The target was WeiL, from Enterobacterales: MPMYNAEHYVRASICSILNQTFKNFLLYIIDDCSTDSSKQIAESFNDPRIIIISNAINVGVARTRNKGIELAQTKYIAFCDSDDIWHEQKLEKQISLLDSGKYNVVGSFYSTFKDGKFESAKLISAPELVCYRDMLKSNWIGNLTGIYNAYVLGKVFQQEIGHEDYVMWLKLIEKSRVAYIIQEPLAYYRIRSSSLSSNKMKACLWQWRIYRKMLHFNIFRTSCYMFFYIIAALNKRR

The starting nanobody, numbered sequentially like the target, was: QVQLVESGGGLVQAEGSLRLSCLVSGDMFPFNTKGWYRQAPGKQREFVARISGTGIIKYADSVRGRFTISKDNSKKTLYLQMGSLQPEDTAVYYCRLEGAKGYWGQGTQVTVSS

All structures and effects described here were computed with a structural model and remain unverified by experiment.

The first variant changed the binder's threonine 54, in CDR2, to phenylalanine. Of the two designs, the variant was predicted to bind better, and it became the running best. Threonine had rested against the target's Pro185 and Tyr188. The ring also reached His87, Ser111, Leu186 and Ala187, and a backbone hydrogen bond to Tyr188 appeared. The larger side chain probably buried surface that threonine had left uncovered.

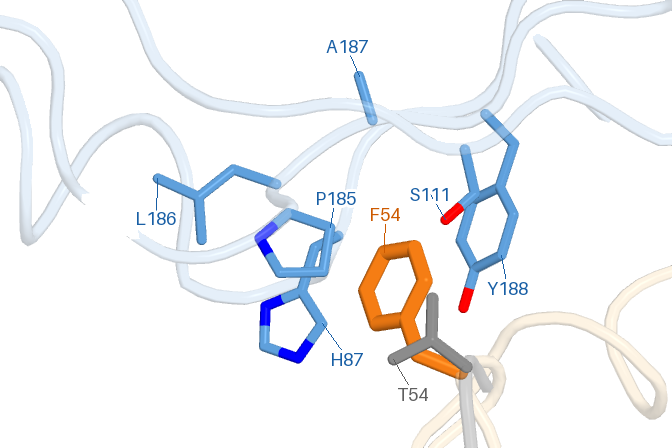
Threonine 54 to phenylalanine beside the target's His87, Ser111 and Pro185 to Tyr188, with the old side chain gray, the new one orange and target residues blue. These views use one predicted model apiece and draw its polar contacts as dashes; the text goes by what most predictions agree on, which may be fewer bonds.

Relative to the running best, glycine 99 to leucine, in CDR3, made a much poorer predicted binder. Glycine had only grazed the target's Asn19, Thr21 and Glu88. Leucine pressed against Asn19 and Glu88, but backbone hydrogen bonds were lost from the binder's Glu98 and Ala100 to Asn19, and from its Phe31 to Tyr188. The added bulk may have displaced the loop.

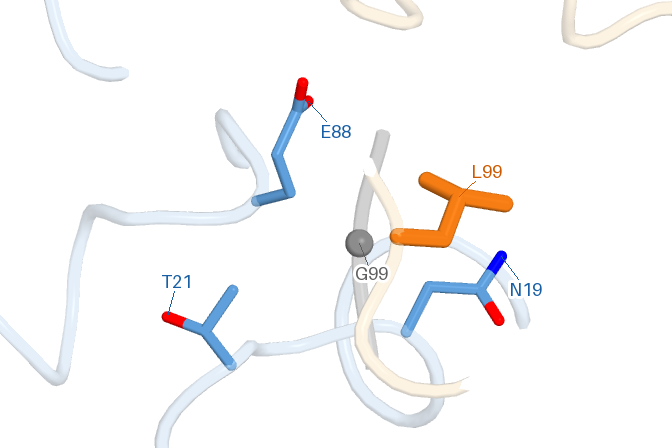
Glycine 99 to leucine, with the target's Asn19, Thr21 and Glu88.

With threonine 33 changed to asparagine, in CDR1, the interface was predicted to bind worse. Threonine had hydrogen-bonded to the target's His87 and Glu88. Asparagine kept the His87 bond and a backbone bond to Glu88, but lost the side-chain bond to Glu88. The binder's Glu98 also lost its bond to Asn19 and lay close to the like-charged Glu88. Polarity alone was apparently insufficient at position 33.

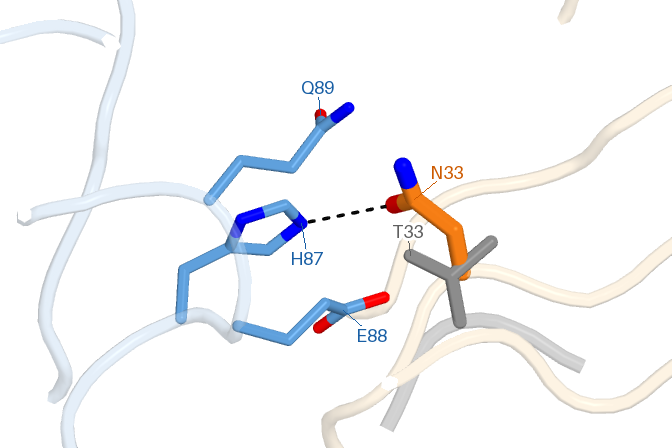
Threonine 33 to asparagine, with the target's His87, Glu88 and Gln89.

The next variant combined phenylalanine 31 to leucine, in CDR1, with glycine 99 to lysine. Calculations indicated that the pair strongly disfavored complex formation, and they yielded no reliable binding arrangement. Phe31 had nestled among the target's Ile85, Phe113, Phe118 and Tyr188, a hydrophobic patch well suited to an aromatic ring. Losing that ring, crowding position 99, or both could have been responsible.

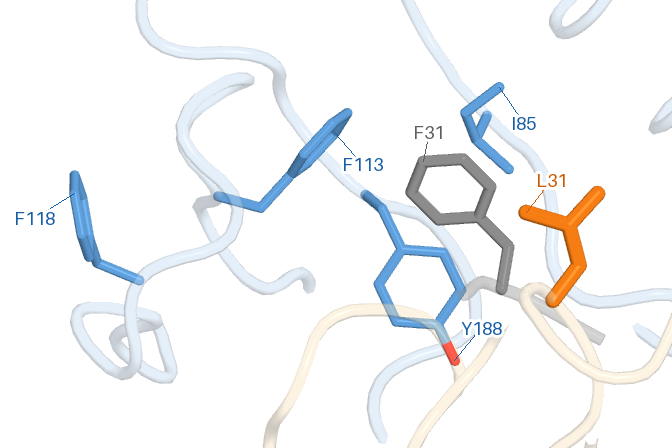
Phenylalanine 31 to leucine, with the target's Ile85, Phe113, Phe118 and Tyr188.

Swapped into the running best together, phenylalanine 54 to lysine and alanine 100 to valine, in CDR3, severely impaired predicted binding. The model could not place this variant with confidence. Lysine put a charge where the ring had covered a largely nonpolar surface, while valine added bulk where the binder's backbone bonded to the target's Asn19. Their effects could not be separated here.

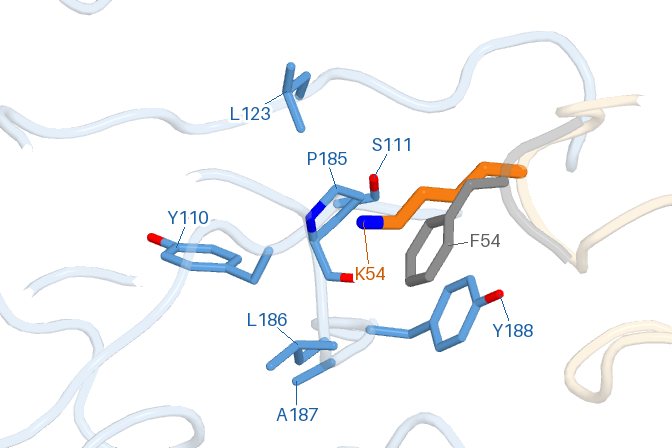
Phenylalanine 54 to lysine, laid onto the earlier design's pose, near the target's Tyr110, Ser111, Leu123 and Pro185 to Tyr188.

Another variant paired asparagine 32 to tyrosine, in CDR1, with lysine 101 to histidine, in CDR3. It was a better predicted binder than the running best, and both swaps were carried forward. The old residues had made only glancing contact with the target. Both new rings lay against its Asn19, to which His101 also made a backbone hydrogen bond. Enclosing Asn19 more fully seemingly outweighed the loss of the backbone bond between the binder's Phe54 and Tyr188, though neither swap could be credited alone.

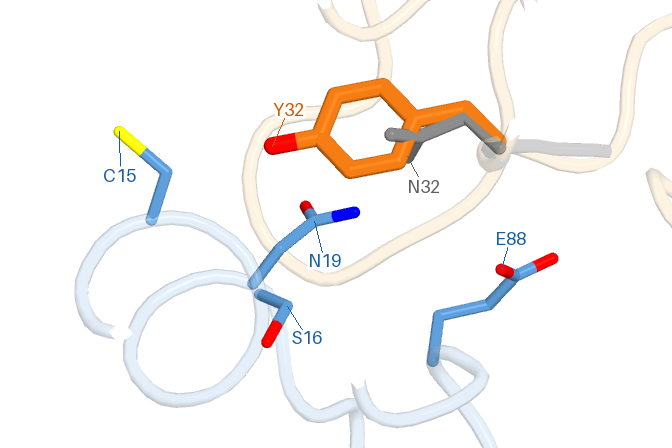
Asparagine 32 to tyrosine, with the target's Cys15, Ser16, Asn19 and Glu88.

Relative to this running best, threonine 33 to leucine made a far poorer predicted binder, with no dependable position on the target. Leucine had no hydroxyl to offer the target's His87 and Glu88. Together with the asparagine result, this suggested that the site needed a compact hydrogen-bonding side chain.

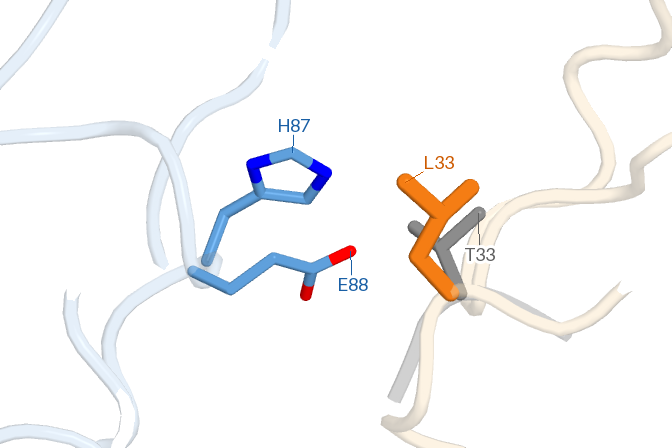
Threonine 33 to leucine, laid onto the earlier design's pose, with the target's His87 and Glu88.

With histidine 101 changed to arginine, the interface was predicted to bind about as well as before, and histidine was retained. Arginine kept the backbone hydrogen bond to the target's Asn19 but no longer lay against that residue, and the binder's Thr33 lost its backbone bond to Glu88. The histidine ring therefore seemed dispensable.

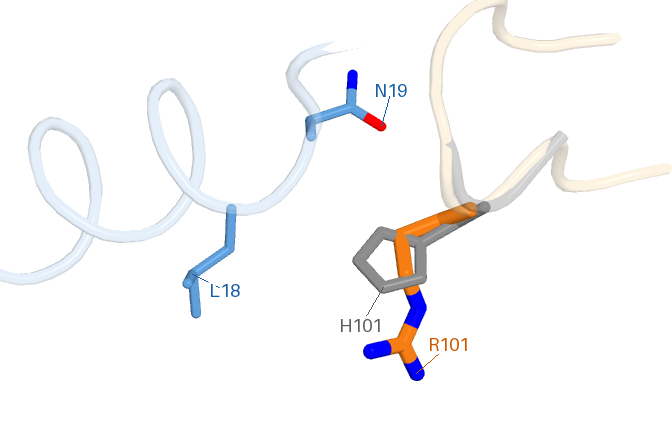
Histidine 101 to arginine, with the target's Leu18 and Asn19.

Phenylalanine 31 to leucine was next combined with isoleucine 56 to tyrosine, in CDR2. Calculations indicated that these swaps greatly disfavored binding, leaving the geometry of the complex uncertain. Ile56 had leaned on the target's Pro185, where tyrosine may have fitted poorly. Both variants carrying Leu31 had fared badly, which hinted that the aromatic patch needed a ring, but that swap was never tested alone.

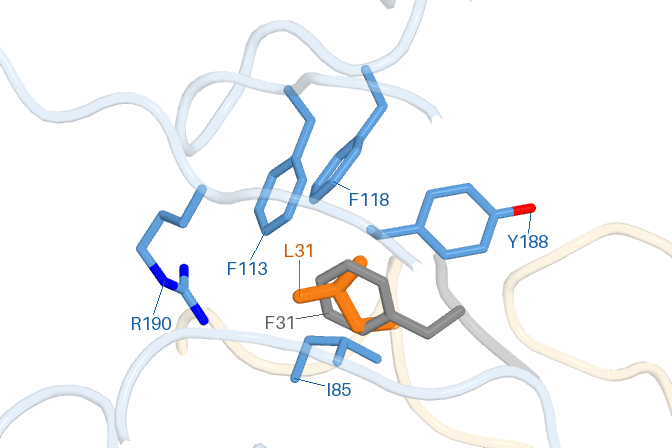
Phenylalanine 31 to leucine, with the target's Ile85, Phe113, Phe118, Tyr188 and Arg190.

Introduced by itself, alanine 100 to valine sharply impaired predicted binding, and no convincing complex emerged. Alanine had sat against the target's Asn19, held by hydrogen bonds that included one between the two backbones. A branched, nonpolar side chain probably obstructed so close an approach. Valine might thus have accounted for the earlier result with Lys54 as well.

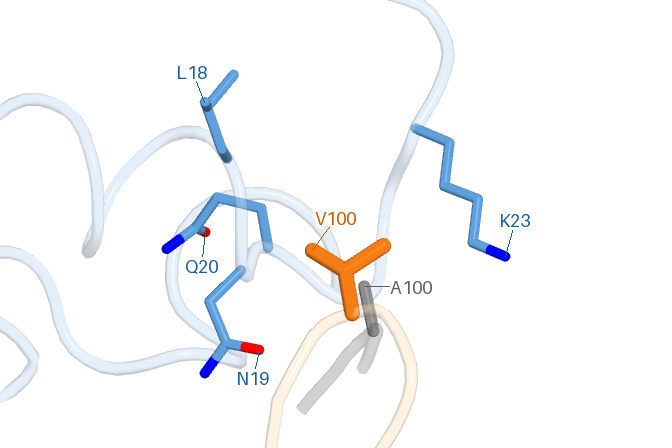
Alanine 100 to valine, laid onto the earlier design's pose, with the target's Leu18, Asn19, Gln20 and Lys23.

Between the running best and a variant changing alanine 100 to serine, the model favored the variant, which became the new running best. Serine preserved the backbone bonds to the target's Asn19, touched Lys23, and hydrogen-bonded through its hydroxyl to the backbone of Leu18, Asn19 and Gln20. The binder's Tyr32 also gained a bond to the backbone of Cys15. Serine was apparently small enough to fit while satisfying polar groups that a methyl could not.

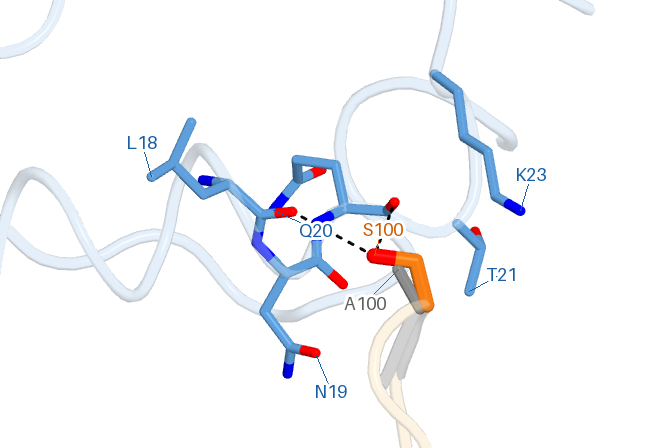
Alanine 100 to serine, with the target's Leu18 to Thr21 and Lys23.

Relative to the running best, glycine 99 to histidine made a much weaker predicted binder, which could not be reliably positioned. Every replacement at this site had fared badly, whatever its chemistry. Despite its slight contact with the target's Asn19, Thr21 and Glu88, glycine probably supplied clearance or a backbone shape that the loop needed.

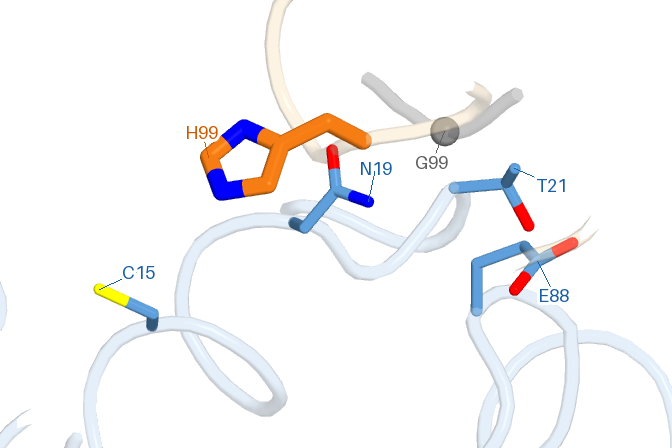
Glycine 99 to histidine, laid onto the earlier design's pose, with the target's Cys15, Asn19, Thr21 and Glu88.

With phenylalanine 54 changed to serine, the interface was predicted to bind far worse. Serine recovered the backbone bond to the target's Tyr188 but packed only against Pro185. Elsewhere, the binder's Phe31 lost its bond to Tyr188, and Tyr32 lost its hold on Cys15 and Asn19. Broad coverage by the ring seemed to matter more than the recovered bond.

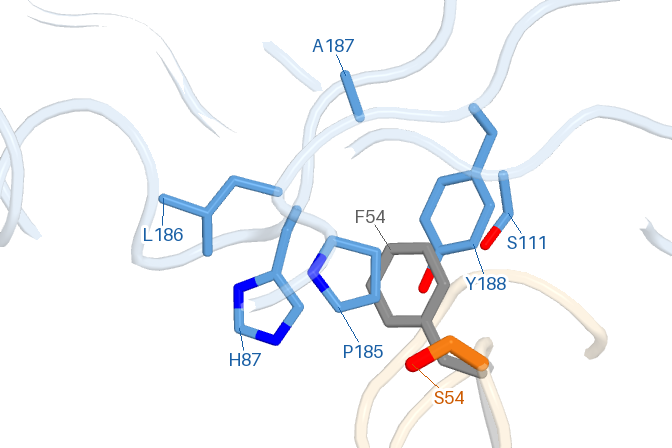
Phenylalanine 54 to serine, with the target's His87, Ser111 and Pro185 to Tyr188.

A further variant returned tyrosine 32 to asparagine and changed glutamate 98 to asparagine, in CDR3. Calculations indicated that the pair strongly disfavored complex formation. Tyr32 had engaged the target's Cys15 and Asn19, and Glu98 its Asn19 and Glu88, whereas both asparagines merely brushed Asn19 and Glu88. The binder's Ser100 also lost its hydroxyl bonds to Asn19 and Gln20, and Met28 left Ile85. The network around Asn19 appeared to loosen, though either swap could have caused this.

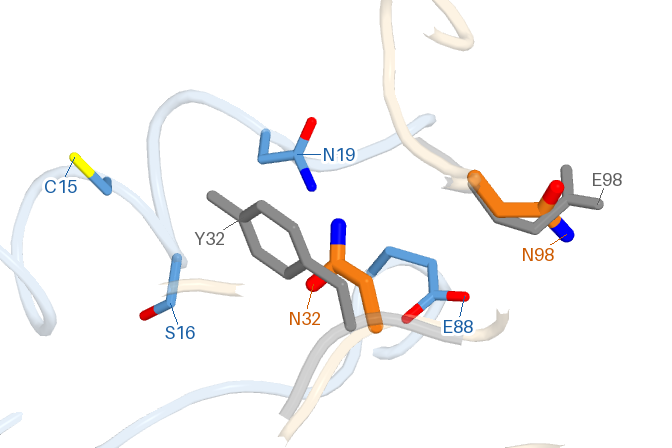
Tyrosine 32 to asparagine and glutamate 98 to asparagine, with the target's Cys15, Ser16, Asn19 and Glu88.

The best design overall carried Tyr32, Phe54, Ser100 and His101. It had a confidently modelled interface and was predicted to bind far better than the starting nanobody.

Its sequence was: QVQLVESGGGLVQAEGSLRLSCLVSGDMFPFYTKGWYRQAPGKQREFVARISGFGIIKYADSVRGRFTISKDNSKKTLYLQMGSLQPEDTAVYYCRLEGSHGYWGQGTQVTVSS

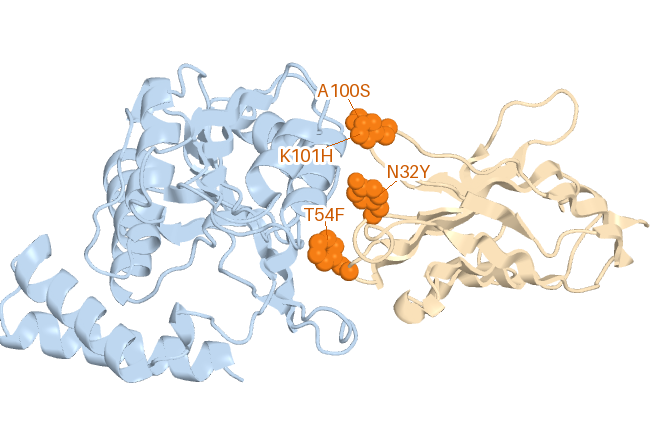
The final complex, with the target pale blue, the binder pale orange and side chains that differ from the start as orange spheres.

The predictions favored a binder that met this target's nonpolar surfaces with rings and its polar sites with small side chains. Phenylalanine suited binder position 54, over the target's Pro185 to Tyr188, and probably position 31, among Ile85, Phe113, Phe118 and Tyr188. Threonine was preferred at 33, facing His87 and Glu88. Around the target's Asn19, the model favored glycine at 99 and serine at 100, supported by Tyr32 and Glu98, whose separate contributions remained unresolved. Position 101 accepted histidine or arginine. The changes to avoid were bulk at 99, a branched nonpolar residue at 100, a small side chain at 54, and loss of the hydroxyl at 33.